The target was a metal ABC transporter ATPase from Paraburkholderia phenazinium, possibly just one domain of it.

Target sequence: MGIHMQITYVGFAGSAQIESAAAVQFVRLERFGHAIAGCHLAIEALRERPALLARVSAASADAIGGMFGPRLLFDARLDLIARDGDLVPVEHCMHADPNVAVRTAFDKAERQLECGAVGARH

Starting nanobody, numbered sequentially along the chain: QVQLVESGGGSVQAGGSLRLSCAASGSDLRVYVMGWYRQAPGKQRELVAAIFDTGFTYYADFVKGRFTISRDNAKNTVYLQMNSLKPEDTAVYYCKAFAYSGDVSGSSYQYWGQGTQVTVSS

The two are predicted to dock like this:
Amino acid sequence: MGIHMQITYVGFAGSAQIESAAAVQFVRLERFGHAIAGCHLAIEALRERPALLARVSAASADAIGGMFGPRLLFDARLDLIARDGDLVPVEHCMHADPNVAVRTAFDKAERQLECGAVGARH
Amino acid sequence: QVQLVESGGGSVQAGGSLRLSCAASGSDLRVYVMGWYRQAPGKQRELVAAIFDTGFTYYADFVKGRFTISRDNAKNTVYLQMNSLKPEDTAVYYCKAFAYSGDVSGSSYQYWGQGTQVTVSS
Repeated sequence: MGIHMQITYVGFAGSAQIESAAAVQFVRLERFGHAIAGCHLAIEALRERPALLARVSAASADAIGGMFGPRLLFDARLDLIARDGDLVPVEHCMHADPNVAVRTAFDKAERQLECGAVGARH
Repeated sequence: QVQLVESGGGSVQAGGSLRLSCAASGSDLRVYVMGWYRQAPGKQRELVAAIFDTGFTYYADFVKGRFTISRDNAKNTVYLQMNSLKPEDTAVYYCKAFAYSGDVSGSSYQYWGQGTQVTVSS
């Protein structure tokens, strides 16, 4: 049984680079195909929200100020679809570089799956 | 705080149809996924269908083709149209919302409705 990924972009058009980065990360989840049927990755561009500044790490703040200005972050939301009938949210990740946000979300998903966190907390 | 109220359950003969509704109200939290779950006596609660704020929809394998999830944003309501009902569809159906704050906390929250009974007779 294979697994599938759906990617959705919110607030921007996406890019071939982001698509490729996500596809590379998705390979890491294929070994869990007997536990999950797939995942949905939503990547949202976030702008000028006061709350965003408090969530940004020092390294991310430097990148925002240098590359994109203080106005743009990317939030990578990853939801796993378990074969046993539940959505399993993974802690989402914010970063000024969307490729880093995506990679970090999949790092967390892989750790969660490796730890046997089957069936999200109810 | 998000409050969910399900309606539309009842008794129907096999092959019949029902339309469940889930009206959401309350809180300044951002609801990004709405889902229908069901629990039959003696069984674990299982995902039936989900609709994401991005428009992506997911259906469990056992209901694909018979059920349709939809959203009416003006009424803040999610629907589950259930056709070709079978006795094994008998269960309490729950609406679930996945939400998070748009502020610095970024915390994810899950809210359940109280459930609505669906009974399908042979």

All structures and binding effects described here were computed, not measured in an experiment.

## Step 1: Phe56

Threonine in place of the binder's Phe56 ranked worse than the starting design, which remained the baseline. This CDR2 ring had rested against Gln6 and His40 on the target's strands, and without it the nanobody could not be placed with confidence. Threonine was probably too small to cover that surface.

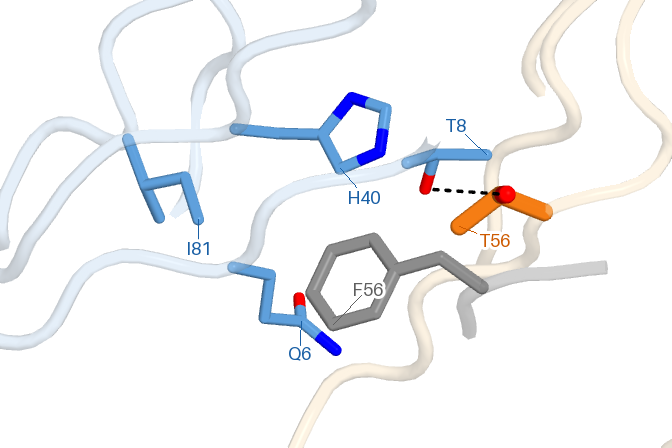
Threonine in place of Phe56 near target Gln6, Thr8, His40 and Ile81, with the old side chain gray, the new one orange and the target blue. Here and below, any dashes link polar atoms that lie close in one sampled model; some don't hold up in repeat predictions, and the text doesn't count them.

## Step 2: Phe52 and Gly106

Leucine in place of Phe52, together with aspartate in place of Gly106, was disfavored by the calculation. In CDR2, Phe52 had lain against the target's His40 and Asp79, while in CDR3, Gly106 had hydrogen-bonded to target His92 through its backbone. No reliable pose emerged, and either substitution could have been responsible.

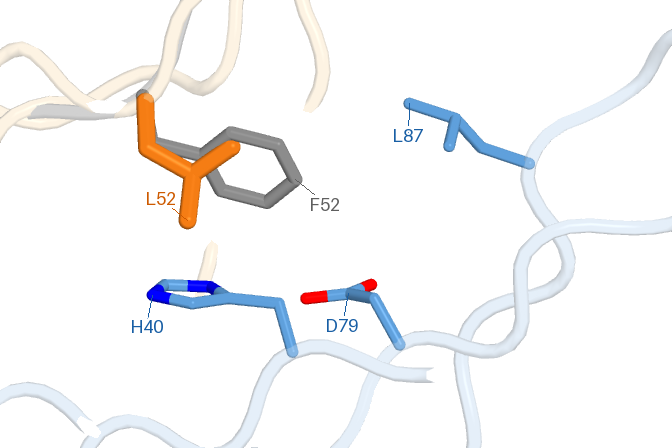
Leucine in place of Phe52, overlaid on the earlier pose, with target His40, Asp79 and Leu87.

## Step 3: Tyr32 and Gly106

Leucine in place of Tyr32 and phenylalanine in place of Gly106 were expected to hurt as a pair. Tyr32, in CDR1, had only grazed the target's Arg77, Asp79 and Pro89. A bulky ring at 106 may have disturbed the backbone bond to His92, but the variant's placement was too uncertain to tell.

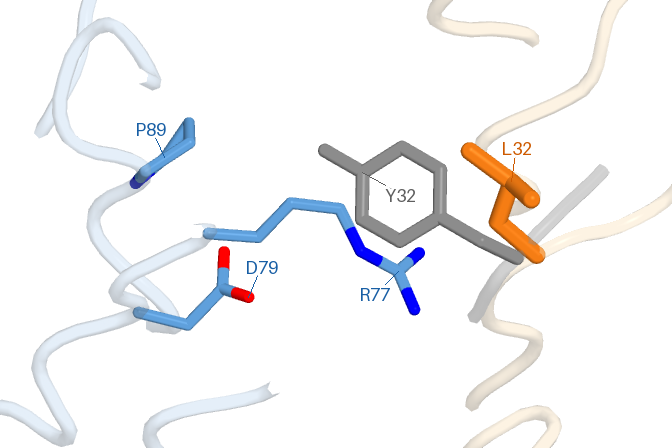
Leucine in place of Tyr32, overlaid on the earlier pose, with target Arg77, Asp79 and Pro89.

## Step 4: Phe52

With threonine in place of Phe52, the design ranked worse and had no dependable pose. This lone substitution suggested that target His40 and Asp79 were better covered by a broad aromatic face than by a short polar side chain.

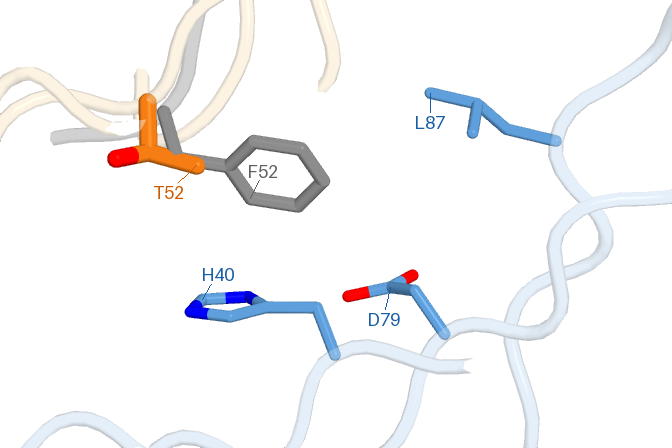
Threonine in place of Phe52, overlaid on the earlier pose, with target His40, Asp79 and Leu87.

## Step 5: Ala50 and Asp53

The calculation disfavored lysine in place of Ala50 combined with tyrosine in place of Asp53, both in CDR2. Ala50 had brushed the target's Leu87, and Asp53 had formed a salt bridge with its Arg77. Putting a charge beside leucine or removing one opposite arginine could each have been costly, and no convincing pose was found.

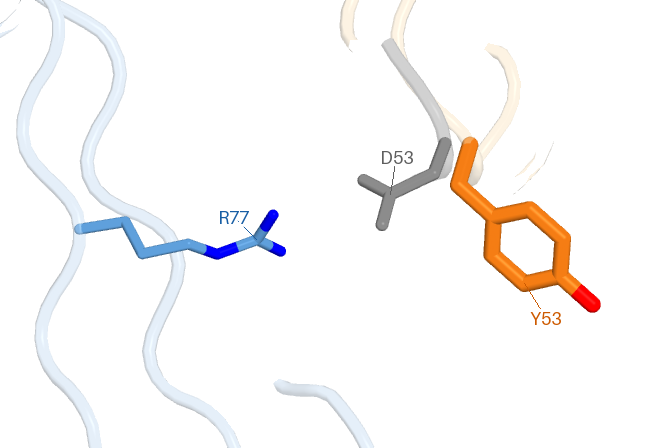
Tyrosine in place of Asp53, overlaid on the earlier pose, with target Arg77.

## Step 6: Asp53 and Ser108

Leucine in place of Asp53, with glycine in place of Ser108, ranked worse. Leucine could not form the salt bridge to target Arg77. Ser108 had made no lasting contact, though glycine may have loosened CDR3. The binding position became uncertain, and the two effects could not be separated.

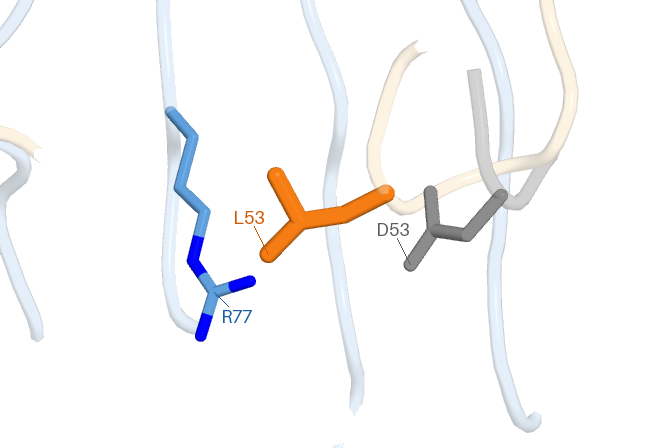
Leucine in place of Asp53, with target Arg77.

## Step 7: Tyr32 and Asp53

Histidine in place of Tyr32 plus proline in place of Asp53 was expected to hurt. The pair altered a light contact with the target's Arg77, Asp79 and Pro89 and removed the charge facing Arg77. Proline may also have strained CDR2, but no trustworthy pose was available to show it.

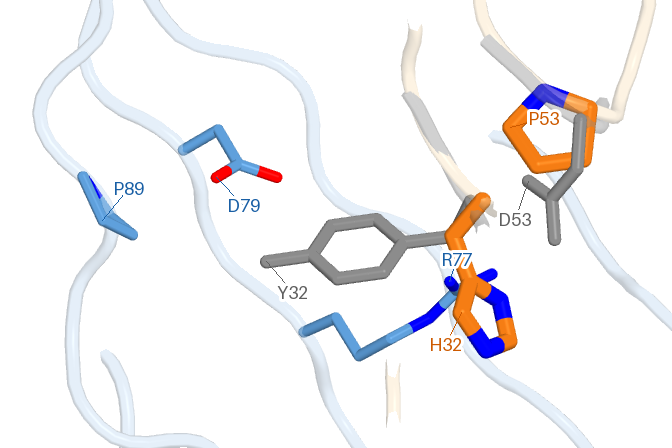
Histidine in place of Tyr32 and proline in place of Asp53, overlaid on the earlier pose, with target Arg77, Asp79 and Pro89.

## Step 8: Val104 and Ser107

Glycine in place of Val104 and valine in place of Ser107 ranked better, and the pair entered the baseline. Neither original CDR3 residue had held a steady contact. Now Gly104 skimmed the target's Leu52, Arg55 and Met94, Val107 brushed its Glu91, and the binder's unchanged Ser108 settled against target Pro89. The loop seemed to fit more closely, though neither substitution could be credited alone.

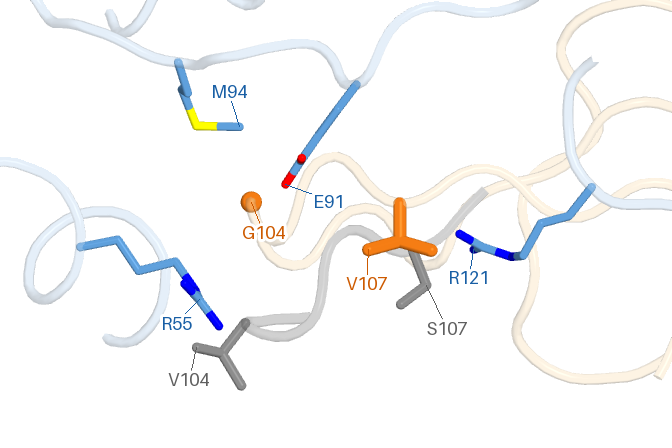
Glycine in place of Val104 and valine in place of Ser107, with the old binder overlaid on the new pose near target Arg55, Glu91, Met94 and Arg121.

## Step 9: Gly104

Leucine in place of Gly104 ranked far worse than the new baseline. Glycine's light contacts with target Leu52, Arg55 and Met94 gave way to an unresolved pose. Despite the nonpolar neighbors, there may have been little room for a side chain.

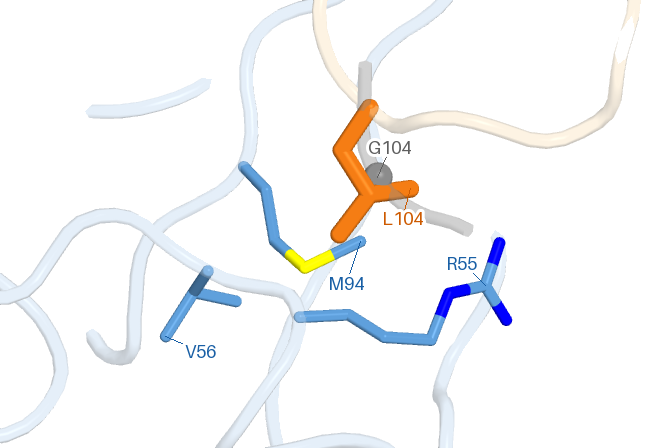
Leucine in place of Gly104, with target Arg55, Val56 and Met94.

## Step 10: Gly104

Tyrosine in place of Gly104 was strongly disfavored by the calculation. Like leucine, it left the nanobody without a credible placement. Both results suggested that this part of CDR3 needed glycine's small size or backbone freedom to pass the target's Arg55 and Met94.

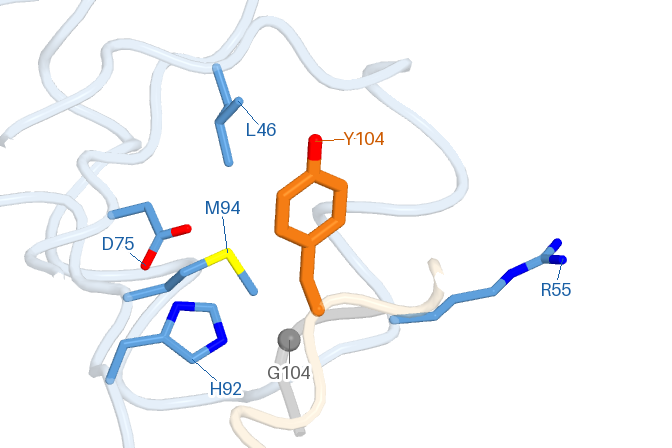
Tyrosine in place of Gly104, with target Leu46, Arg55, Asp75, His92 and Met94.

## Step 11: Tyr32 and Phe56

Arginine in place of both Tyr32 and Phe56 was expected to hurt considerably. The ring covering target Gln6 and His40 was gone, and position 32 now carried a positive charge where tyrosine had grazed both Asp79 and the like-charged Arg77. Either could have contributed, as the model settled on no clear arrangement.

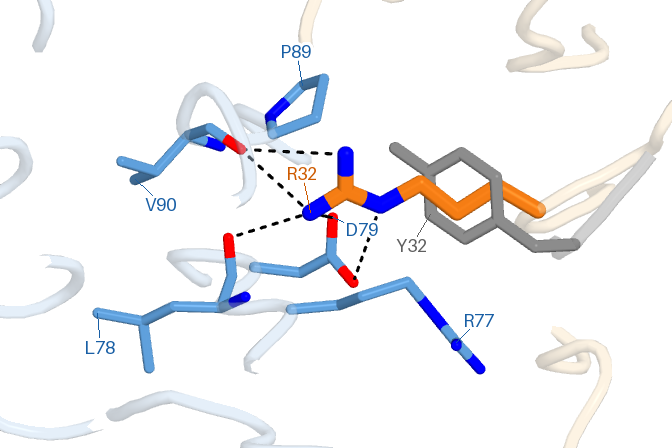
Arginine in place of Tyr32, with target Arg77, Leu78, Asp79, Pro89 and Val90.

## Step 12: Asp53 and Ser105

The design with asparagine in place of Asp53 and of Ser105 ranked far worse. Asparagine kept roughly aspartate's shape but lacked the charge that had paired with target Arg77. Ser105, in CDR3, had only just reached the target's Arg55 and Glu91. The pose was doubtful, and the cause could not be assigned to either position.

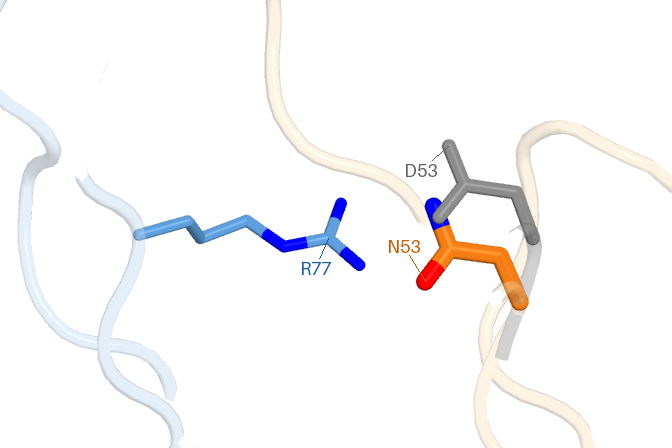
Asparagine in place of Asp53, with target Arg77.

## Step 13: Ser105

Valine in place of Ser105 was disfavored, so serine stayed. The faint contacts with target Arg55 and Glu91 were exchanged for an equally faint one with His92. A small hydroxyl group may have suited those charged neighbors better, though such slight contacts explained little.

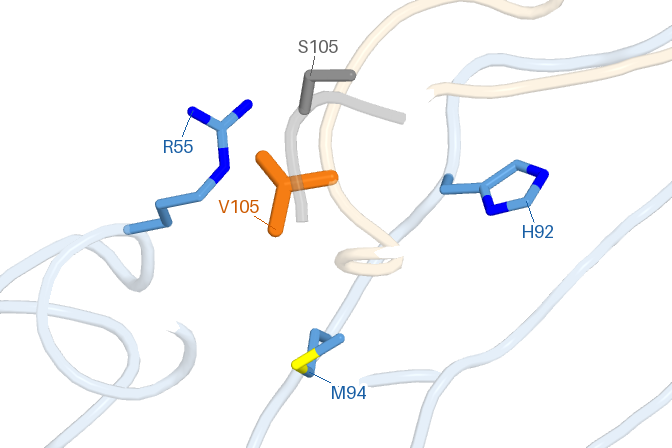
Valine in place of Ser105, with target Arg55, His92 and Met94.

## Step 14: Tyr58 and Ser108

Valine in place of both Tyr58 and Ser108 ranked far better, and both were carried forward. In CDR2, Val58 kept tyrosine's contact with target Ile81. In CDR3, Val108 pressed against His92 as well as Pro89, two target rings that plausibly suited a compact nonpolar partner.

Elsewhere, the binder's Tyr32 now packed against target Asp79 and His92 and hydrogen-bonded to the latter, while framework Leu47 lost its packing against target Leu87. The new contacts clustered around His92, but neither valine was tested alone.

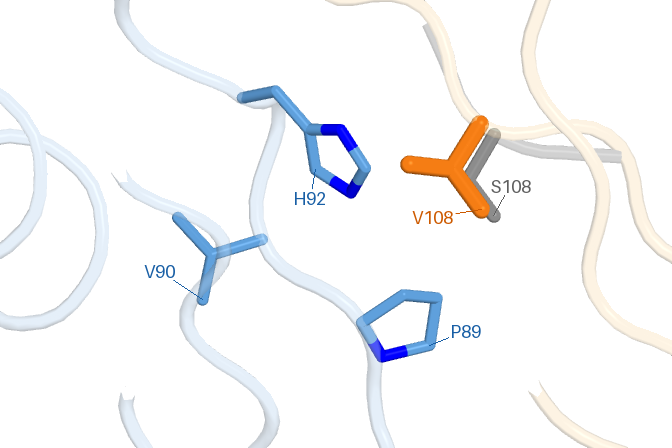
Valine in place of Ser108, with target Pro89, Val90 and His92.

## Step 15: Asp28

The calculation favored threonine in place of Asp28, which joined the baseline. Neither residue at this CDR1 position made steady contact with the target, so the contacts did not explain the gain. The salt bridge from the binder's Asp53 to target Arg77 disappeared, suggesting that it was dispensable in this design.

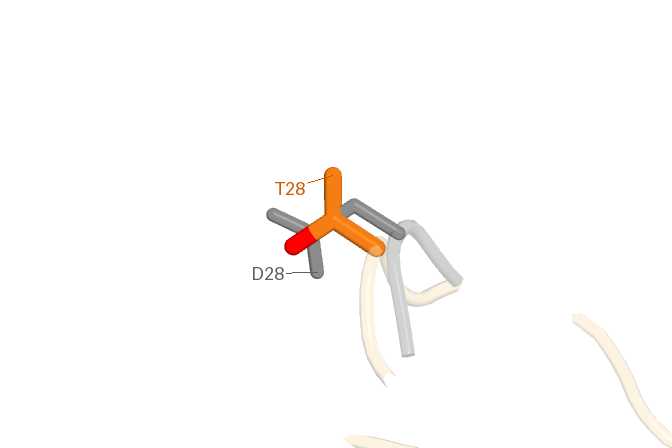
Threonine in place of Asp28, with no target residue close enough to draw.

## Step 16: Gly106 and Val108

Tyrosine in place of Gly106, with threonine in place of Val108, ranked far worse and was not kept. Tyr106 lay against target His92 and Met94, but glycine's backbone-to-backbone hydrogen bond with His92 was lost. Thr108 kept Pro89 and let go of His92, and the binder's Tyr32 also lost its hydrogen bond to that histidine. Asp53 regained its salt bridge, which evidently did not make up for the disruption around His92.

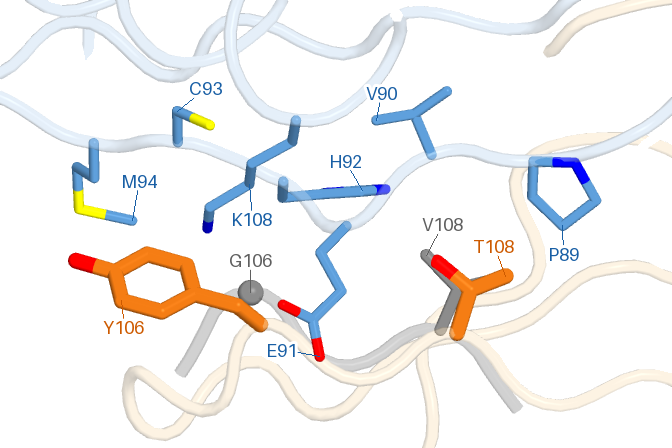
Tyrosine in place of Gly106 and threonine in place of Val108, with the target's Pro89 through Met94 and its Lys108.

## What the target wanted

The best design was the baseline from step 15, carrying Thr28, Val58, Gly104, Val107 and Val108. It ranked far better than the start, with a confidently predicted interface.

Final nanobody: QVQLVESGGGSVQAGGSLRLSCAASGSTLRVYVMGWYRQAPGKQRELVAAIFDTGFTVYADFVKGRFTISRDNAKNTVYLQMNSLKPEDTAVYYCKAFAYSGDGSGVVYQYWGQGTQVTVSS

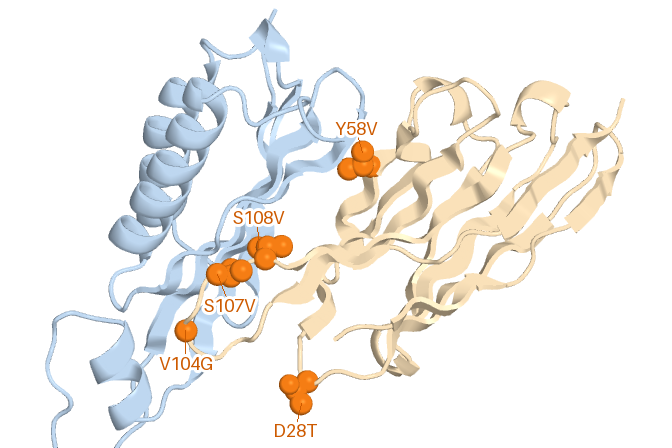
The final complex, with the target pale blue, the binder pale orange and the side chains that differ from the start as orange spheres.

The predictions favored aromatic cover over the target's strands. The binder's Phe52 lay on His40, Asp79 and Leu87, and Phe56 on Gln6, His40 and Ile81, with Thr54 meeting Thr8 and His40. Shrinking either ring to threonine was expected to hurt. Other contacts were never varied: Tyr37 hydrogen-bonded to target Asp86, Leu47 met Gly85, Phe98 covered Leu87 and Pro89, and Gln110 rested on Pro89.

Around target His92, the calculation favored hydrogen bonds backed by close packing. Tyr32 bonded to both His92 and Asp79, Tyr100 bonded to Arg77 while leaning on His92, Gly106 paired backbone to backbone with His92, and the compact, nonpolar Val108 covered it and Pro89.

The clearest things to avoid, by these predictions, were bulk at binder position 104, valine at 105 and loss of the rings at 52 and 56. Every variant replacing Tyr32, Asp53 or Gly106 also ranked worse, though always with a second substitution. Keeping those three was the cautious choice, even though the final interface relied on packing and hydrogen bonds and showed no salt bridge.